# Design review: a minibinder against nitrogen regulatory protein P-II

The target is nitrogen regulatory protein P-II, a signalling protein that helps bacteria track their nitrogen status; the sequence below may be only one domain of it. The binder is a 74-residue minibinder. Structures and binding outcomes alike are computed here, and nothing has been measured at the bench.

Target sequence: MKLVTAVLPPHRVPDVMRALQSFGVRGVTVTEVQGYTPKRVRVEIYRGAEYRVDLSPRLRLDVLTLDFDAADLVRVIRAAGARGTGGGVVWVTPVEEVVRIRTRERGPDAV

Starting binder sequence: MRYNPFGLLYDKNGNFLDMADAELNEKELKVKFLGNELILSYKEIRKYAKRVDKDIYVYVKFKGYKIKVKLIRE

In silico complex, binder last:
Amino acid sequence: MKLVTAVLPPHRVPDVMRALQSFGVRGVTVTEVQGYTPKRVRVEIYRGAEYRVDLSPRLRLDVLTLDFDAADLVRVIRAAGARGTGGGVVWVTPVEEVVRIRTRERGPDAV
Amino acid sequence: MRYNPFGLLYDKNGNFLDMADAELNEKELKVKFLGNELILSYKEIRKYAKRVDKDIYVYVKFKGYKIKVKLIRE
């Protein structure tokens, strides 16, 4: 199985969540995080100046999926998340084992 | 048992293009994309279908596109 992870600006998450639901994902874990994106050019104003460390709120979405679906799910997240500004990233992590706590089901049956 | 369709559109070389609108009723699967409309009977769905876990995947070539429809079990 694979874990598909997306880190997105919060305003893009509703569209991505609709696409995930339509794709038939079994569940999505949502985590509130802070993202840091260094600026290429900085303007410093001293004394009462704006002082910016660009920590921005993001939402992290984690989805367990079949290996068969992982590439399509990345494409779906990218397509749904590309509408608007703010960027984002999606990546895939292999998952060695998935176990459903209540039933002890493993792998695809656990999700 | 009901299924909800999800359409995926690819070019002839297999590059992903976009999601496609898909509808499934008692008679047919309908897929709309880029001003085209693809209609499959249940006989055609069974012919092009592959089962993976609990879901069904239908693969069709149409007008130089490759279309994949995931049928998600309710």
């Amino acid at each position: 199985m694979k874990l598909v992870t997306a880190v997105l600006p919060p305003h893009r998450v509703p569209d991505v969540m609709r696409a995930l639901q339509s794709f038939g994902v079994r569940g999505v874990t949502v985590t509130e995080v802070q993202g840091y994106t260094p600026k290429r050019v900085r303007v410093e104003i001293y004394r009462g100046a704006e002082y910016r460390v660009d920590l921005s709120p993001r939402l992290r979405l984690d989805v367990l999926t079949l290996d068969f679906d992982a590439a399509d799910l990345v494409r779906v997240i990218r397509a749904a998340g590309a509408r608007g500004t703010g960027g984002g990233v999606v990546w895939v992590t292999p998952v060695e084992e998935v176990v459903r706590i209540r039933t002890r089901e493993r792998g695809p049956d656990a999700v | 048992m009901r299924y909800n369709p999800f359409g995926l559109l690819y070019d002839k070389n297999g590059n992903f293009l976009d999601m496609a609108d898909a509808e499934l009723n008692e008679k047919e699967l309908k897929v709309k994309f880029l001003g085209n409309e693809l209609i499959l009977s249940y006989k055609e769905i069974r012919k092009y279908a592959k089962r993976v876990d609990k879901d069904i995947y239908v693969y069709v070539k149409f007008k130089g596109y490759k279309i994949k429809v995931k049928l998600i079990r309710e």

## The site and the starting interface

The target site is mostly helical, with some loop residues. It has a greasy part, made up of Phe23, Phe68, Val76, Ala79 and Ala80, and a charged part, with acidic Asp69, Asp72 and Asp109 near basic Arg75 and Arg83.

The binder meets it mainly with strands. On strand 1, Phe6 packs against target Ser22, Phe23 and Val76, Leu8 against Asp72, and Tyr10 hydrogen-bonds to Asp72. On strand 7, Lys68 pairs with Asp72, while Lys70 pairs with Asp69 and also reaches Phe23. Binder Met19 covers the target's alanines, and Val52 and Tyr57 lean on Phe68. Two binder acids, Asp53 and Asp55, sit near target acids.

Each step below changes the best design so far, called the template.

## Step 1: lysine 50 to glutamate

Incorporating lysine 50 to glutamate is predicted not to alter affinity appreciably, so the template stands. Residue 50 is on binder strand 5, at the edge of the interface. Lysine only grazes target Phe68, and glutamate does the same. With so little contact at stake, reversing the charge probably has little to act on.

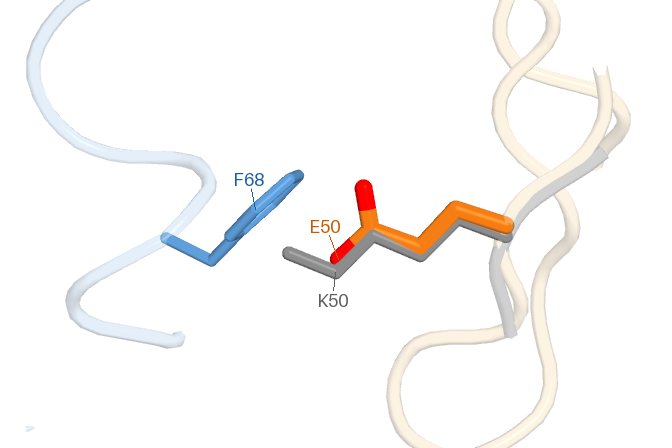
Close-up of binder lysine 50 to glutamate, with the old side chain gray, the new one orange and target Phe68 blue. Here and below, any dashes link polar atoms that lie close in one sampled model; the text counts only contacts that most of the models share.

## Step 2: phenylalanine 6 to histidine, with lysine 54 to phenylalanine

It seems that phenylalanine 6 to histidine plus lysine 54 to phenylalanine, when placed in the template, is strongly unfavorable to predicted binding. The template is kept. Phe6 fills a greasy spot against target Phe23 and Val76, beside Ser22; Lys54, in a loop, merely brushes target Arg26. The model finds no reliable placement for the double mutant, so its new contacts cannot be read. Histidine is smaller and more polar than phenylalanine, which may suit this spot poorly, but the two mutations are not separated.

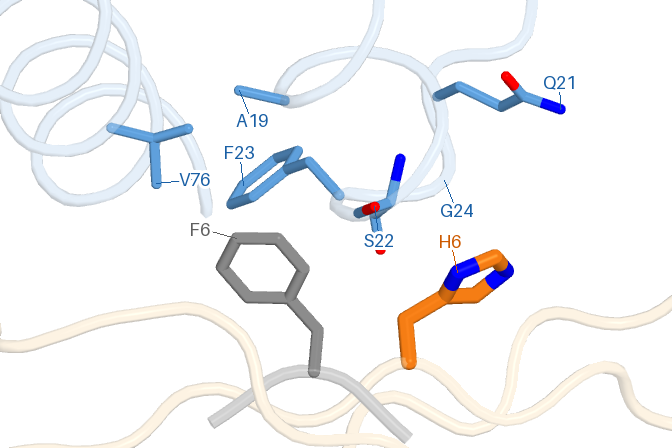
Close-up of binder phenylalanine 6 to histidine, with target Ala19, Gln21, Ser22, Phe23, Gly24 and Val76.

## Step 3: lysine 66 to arginine

The lysine 66 to arginine mutant should bind the target about as the template does, by prediction, and the template is unchanged. Residue 66 lies on strand 7, but neither side chain holds a lasting contact with the target. The swap also keeps the positive charge, so a neutral result is unsurprising.

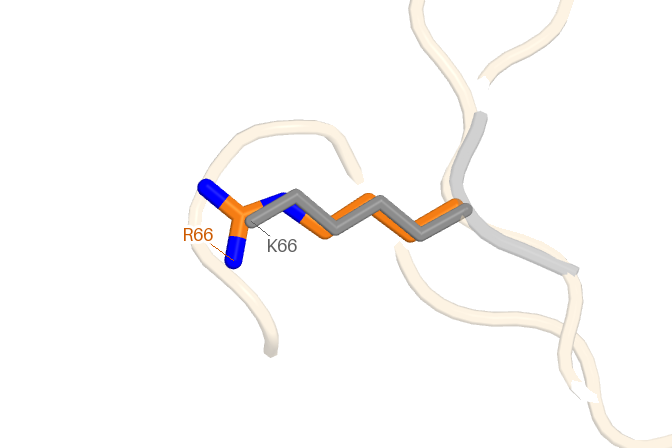
Close-up of binder lysine 66 to arginine, with no target residue near enough to be drawn.

## Step 4: isoleucine 39 to threonine

On the matter of isoleucine 39 to threonine, predicted binding is essentially unaffected, and the template carries on as before. This strand 4 position has no stable target contact with either side chain. Trading a greasy residue for a more polar one therefore changes nothing visible at the interface.

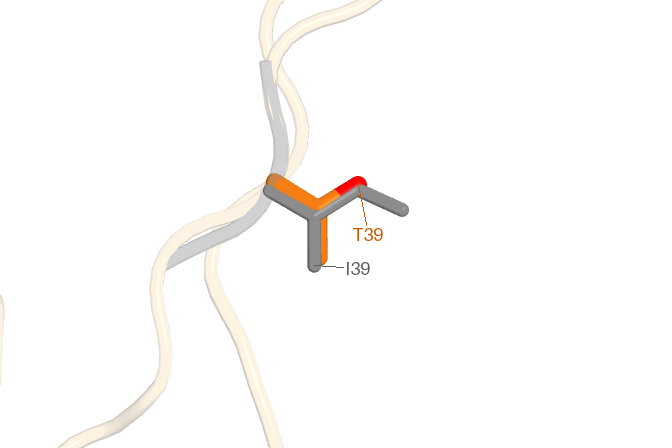
Close-up of binder isoleucine 39 to threonine, with no target residue near enough to be drawn.

## Step 5: phenylalanine 16 to glutamate, with lysine 70 to tryptophan

Incorporating phenylalanine 16 to glutamate and lysine 70 to tryptophan is predicted to reduce affinity, so the pair is dropped. In the template, loop residue Phe16 packs on target Arg75, and Lys70 combines a salt bridge to Asp69 with a hydrogen bond to the Phe23 backbone. Glu16 makes no steady contact. Trp70 spreads over Phe23, Asp72, Arg75 and Val76 and hydrogen-bonds to Asp72, but the charge pairing with Asp69 is gone, a likely cost. The binder also docks differently, so the comparison is loose and the blame cannot be divided.

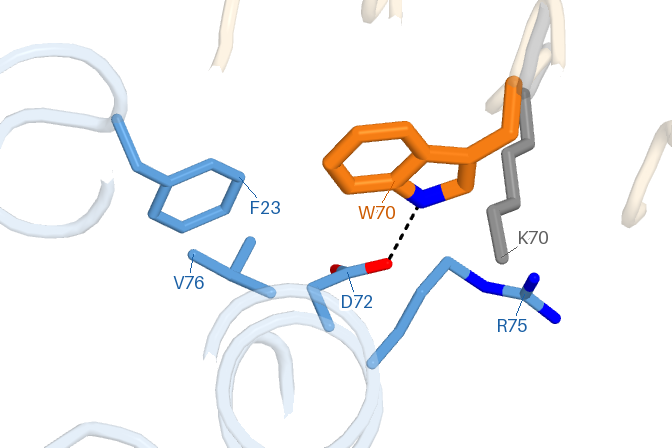
Close-up of binder lysine 70 to tryptophan, the old binder laid onto the new pose, with target Phe23, Asp72, Arg75 and Val76.

## Step 6: tyrosine 59 to methionine

It seems that tyrosine 59 to methionine, when placed in the template, is inconsequential for predicted binding, and the template remains. Tyr59, on strand 6, only skims target Phe68, and Met59 loses even that. Elsewhere, binder Lys68 gains packing on Phe68 while Met19 gives up Ala79. The small gain and loss may offset each other.

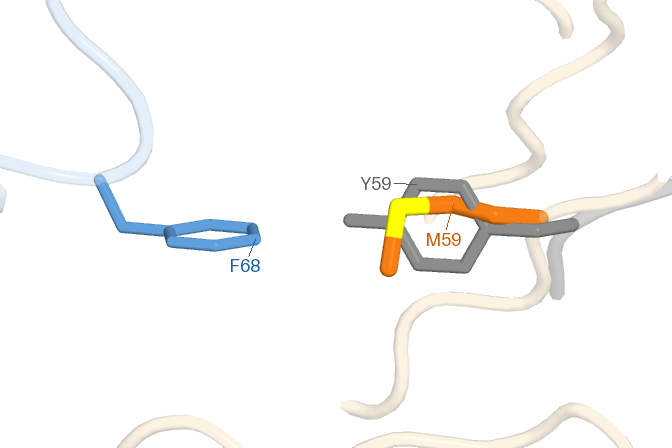
Close-up of binder tyrosine 59 to methionine, with target Phe68.

## Step 7: phenylalanine 6 to methionine, with phenylalanine 16 to proline

The mutant carrying phenylalanine 6 to methionine and phenylalanine 16 to proline should bind the target far less avidly than the template, by prediction. The template holds. Both mutations remove an aromatic ring, one from the spot at target Phe23 and Val76, the other from Arg75. That shared loss may matter, but with no trustworthy pose for the mutant, neither change can be singled out.

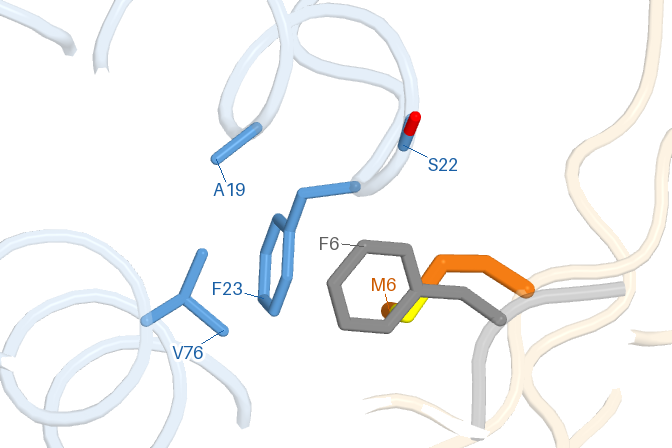
Close-up of binder phenylalanine 6 to methionine, with target Ala19, Ser22, Phe23 and Val76.

## Step 8: leucine 8 to phenylalanine, with tyrosine 57 to aspartate

On the matter of leucine 8 to phenylalanine with tyrosine 57 to aspartate, predicted binding suffers badly, and the template is retained. Leu8 packs on target Asp72 from strand 1. Tyr57, on strand 6, packs on Phe68 and hydrogen-bonds to Asp69. An aspartate at 57 would bring negative charge towards acidic Asp69, a plausible problem. The mutant's placement is too uncertain to confirm it, and the larger Phe8 may contribute too.

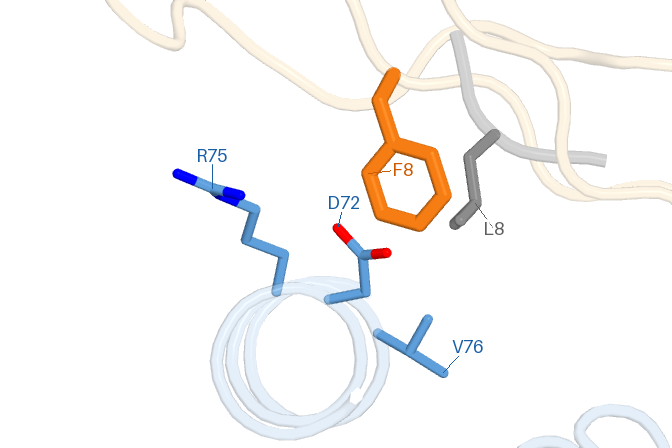
Close-up of binder leucine 8 to phenylalanine, with target Asp72, Arg75 and Val76.

## Step 9: alanine 49 to serine, with isoleucine 72 to threonine

Incorporating alanine 49 to serine and isoleucine 72 to threonine is predicted to boost affinity, and this pair becomes the new template. Residue 49, on strand 5, has no steady target contact before or after. On strand 7, Ile72 packs on target Phe23 and Gly24; Thr72 keeps Gly24 and exchanges the greasy contact with Phe23 for a hydrogen bond to its backbone. Tyr57 also gains packing on Asp69. The new polar contact may help, though the two mutations are never tested apart.

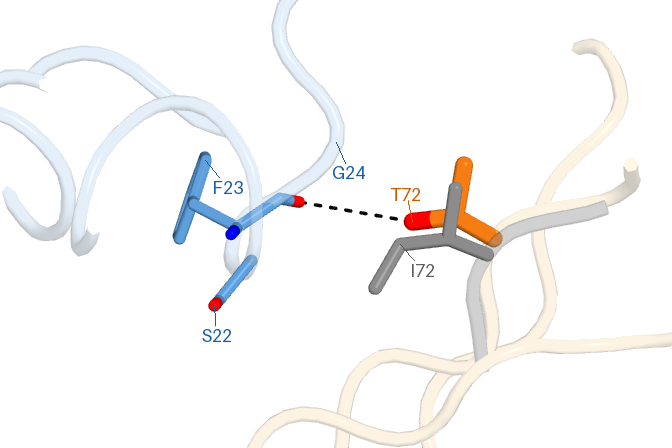
Close-up of binder isoleucine 72 to threonine, with target Ser22, Phe23 and Gly24.

## Step 10: phenylalanine 6 to leucine, with lysine 50 to tyrosine

It seems that phenylalanine 6 to leucine plus lysine 50 to tyrosine, when placed in the template, is strongly unfavorable to predicted binding. The step 9 template stays. Leu6 still touches target Ser22 and Phe23 but no longer Val76, as might be expected of a smaller side chain. Tyr50 packs on Phe68, just as Lys50 does. Met19 loses Ala79 and Tyr57 loses its packing on Asp69, while a new salt bridge from binder Asp18 to target Arg83 does not rescue the prediction.

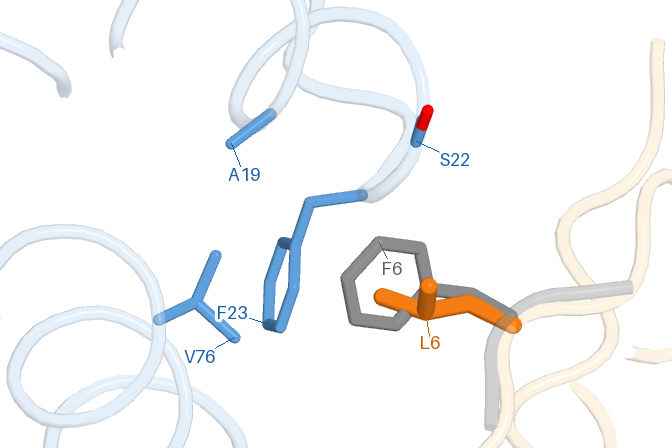
Close-up of binder phenylalanine 6 to leucine, with target Ala19, Ser22, Phe23 and Val76.

## Step 11: aspartate 55 to asparagine

The aspartate 55 to asparagine mutant should bind the target more avidly than the template, by prediction, and it becomes the new template. Asp55, on strand 6, sits near target Asp69, where two negative charges repel. Asn55 is similar in size but neutral, and lightly touches Leu66 and Asp69. Relief of that repulsion is the likely reason. The salt bridge between binder Asp18 and target Arg83 also appears here.

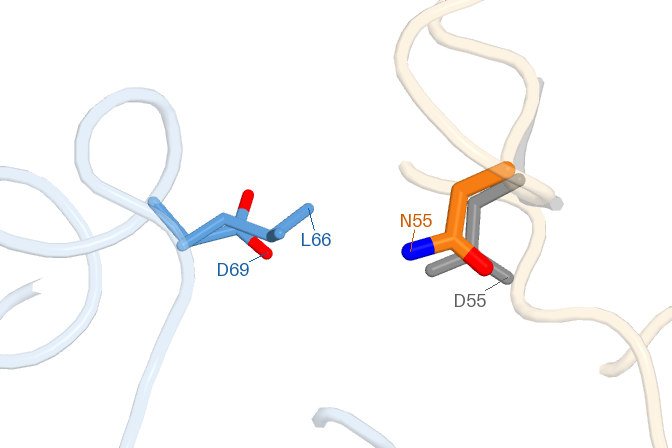
Close-up of binder aspartate 55 to asparagine, with target Leu66 and Asp69.

## Step 12: glutamate 26 to aspartate

On the matter of glutamate 26 to aspartate, predicted binding is practically unaffected, and the template does not change. This loop residue has no steady target contact in either form, and its charge is preserved. Lys50 now packs on target Phe68, and the backbone of binder Arg73 hydrogen-bonds to target Arg26, yet these extras bring no predicted benefit.

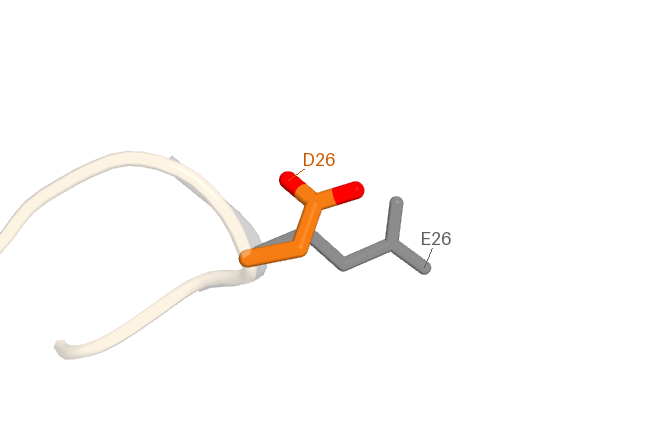
Close-up of binder glutamate 26 to aspartate, with no target residue near enough to be drawn.

## Step 13: aspartate 53 to glutamate, with lysine 70 to isoleucine

Incorporating aspartate 53 to glutamate and lysine 70 to isoleucine is predicted to reduce affinity, so the template is kept. Glu53 adds packing on target Pro108 but stays close to like-charged Asp109. Ile70 still packs on Phe23 but, having no charge, cannot keep the salt bridge to Asp69; the hydrogen bond to the Phe23 backbone goes too. Lys54 also loses its salt bridge to Asp109. Losing charge pairing probably hurts, though the shares of the two mutations are unknown.

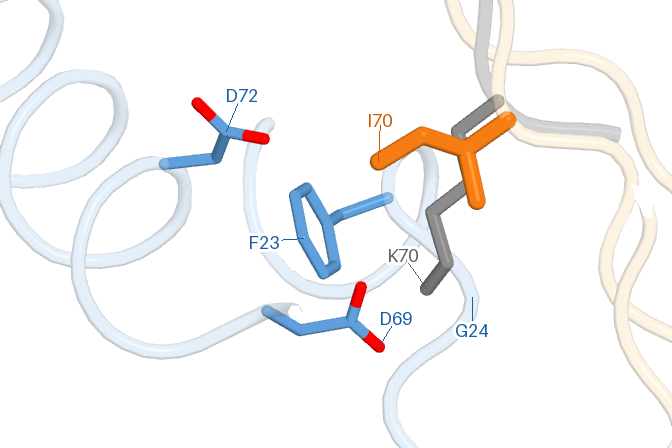
Close-up of binder lysine 70 to isoleucine, with target Phe23, Gly24, Asp69 and Asp72.

## Step 14: phenylalanine 16 to lysine, with lysine 54 to leucine

It seems that phenylalanine 16 to lysine plus lysine 54 to leucine, when placed in the template, is strongly unfavorable to predicted binding, and the template stays. Lys16 still packs on target Arg75, but now places positive charge beside positive charge. Leu54 cannot form the salt bridge that Lys54 makes with Asp109. Either change could contribute, as could Met19's lost packing on Val76 and Ala80.

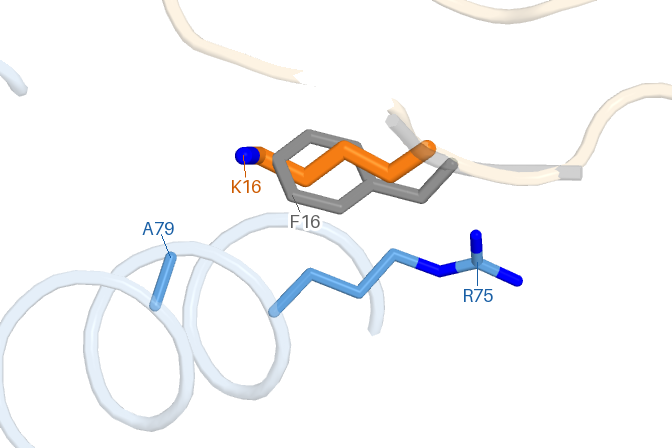
Close-up of binder phenylalanine 16 to lysine, with target Arg75 and Ala79.

## Step 15: proline 5 to tyrosine, with phenylalanine 16 to leucine

The mutant carrying proline 5 to tyrosine and phenylalanine 16 to leucine should bind the target far less avidly than the template, by prediction. The template is unchanged. Pro5, on strand 1, barely reaches target Ser22, and Tyr5 has no steady contact. Leu16 still packs on Arg75. The visible losses lie elsewhere: Tyr10 leaves Arg75, Asp18 loses its salt bridge to Arg83, and Met19 leaves Ala80. The contacts do not show which mutation causes them.

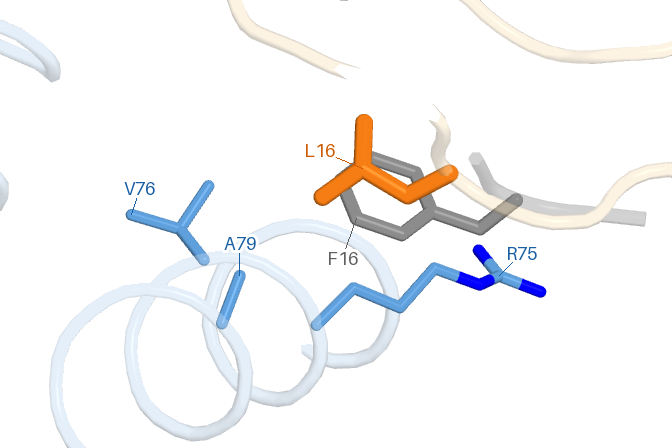
Close-up of binder phenylalanine 16 to leucine, with target Arg75, Val76 and Ala79.

## Step 16: arginine 46 to glutamate

On the matter of arginine 46 to glutamate, predicted binding is about unaffected, and the template stands. Residue 46 is on the binder's helix and has no steady target contact, so even a full charge reversal has little to act on directly. Lys50 gains packing on target Phe68, again without a predicted gain.

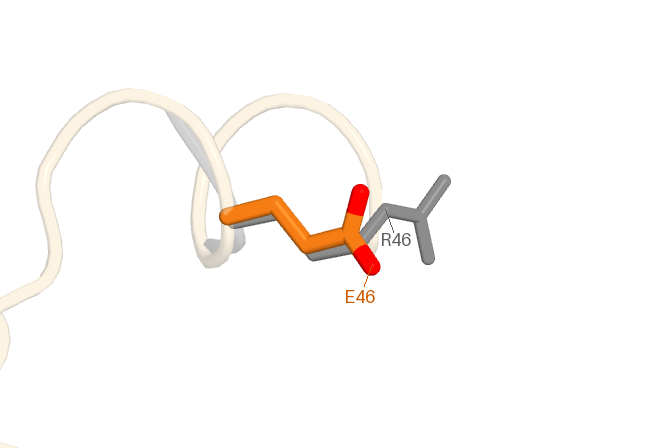
Close-up of binder arginine 46 to glutamate, with no target residue near enough to be drawn.

## The best design

The best design overall is the step 11 template, which combines serine 49, asparagine 55 and threonine 72. It is predicted to bind better than the starting design, and its modelled interface is confident.

Final binder sequence: MRYNPFGLLYDKNGNFLDMADAELNEKELKVKFLGNELILSYKEIRKYSKRVDKNIYVYVKFKGYKIKVKLTRE

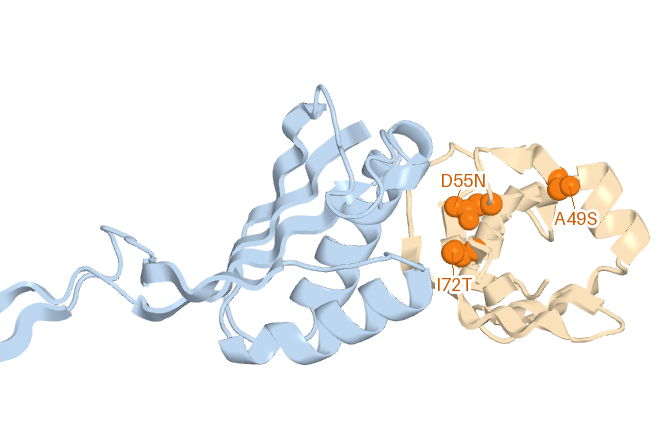
The whole final complex, with the target pale blue, the binder pale orange and the side chains that differ from the start shown as orange spheres.

## What this target wants from a binder

The predictions favor a large aromatic side chain at binder position 6, against target Phe23 and Val76. Histidine, methionine and leucine there all coincide with large predicted losses, though always alongside a second mutation. Phe16, over Arg75, also looks worth keeping: glutamate, proline, lysine and leucine all appear in weaker designs, again never alone.

Around the target's acids, the predictions favor positive or neutral partners. Lys70 can serve both Asp69 and the Phe23 backbone, and neither tryptophan nor isoleucine reproduces that combination. Lys54 can pair with Asp109, and both designs that replace it with a greasy residue fare much worse, with the same caution about paired mutations. The clearest single lesson is at position 55, where neutral asparagine is preferred to aspartate beside Asp69. Tyr57 is best left in place on present evidence, since its one replacement, an acid, comes with a large predicted loss.

At position 72, a small polar threonine that reaches the Phe23 backbone is promising, though it arrives together with serine 49. Positions 26, 39, 46 and 66 tolerate the single changes tried, as does 59 at the interface's edge; they offer freedom for other design goals more than a route to tighter predicted binding. What to avoid is added negative charge near Asp69, shrinking the aromatic at 6, and giving up the lysines that pair with the target's acids.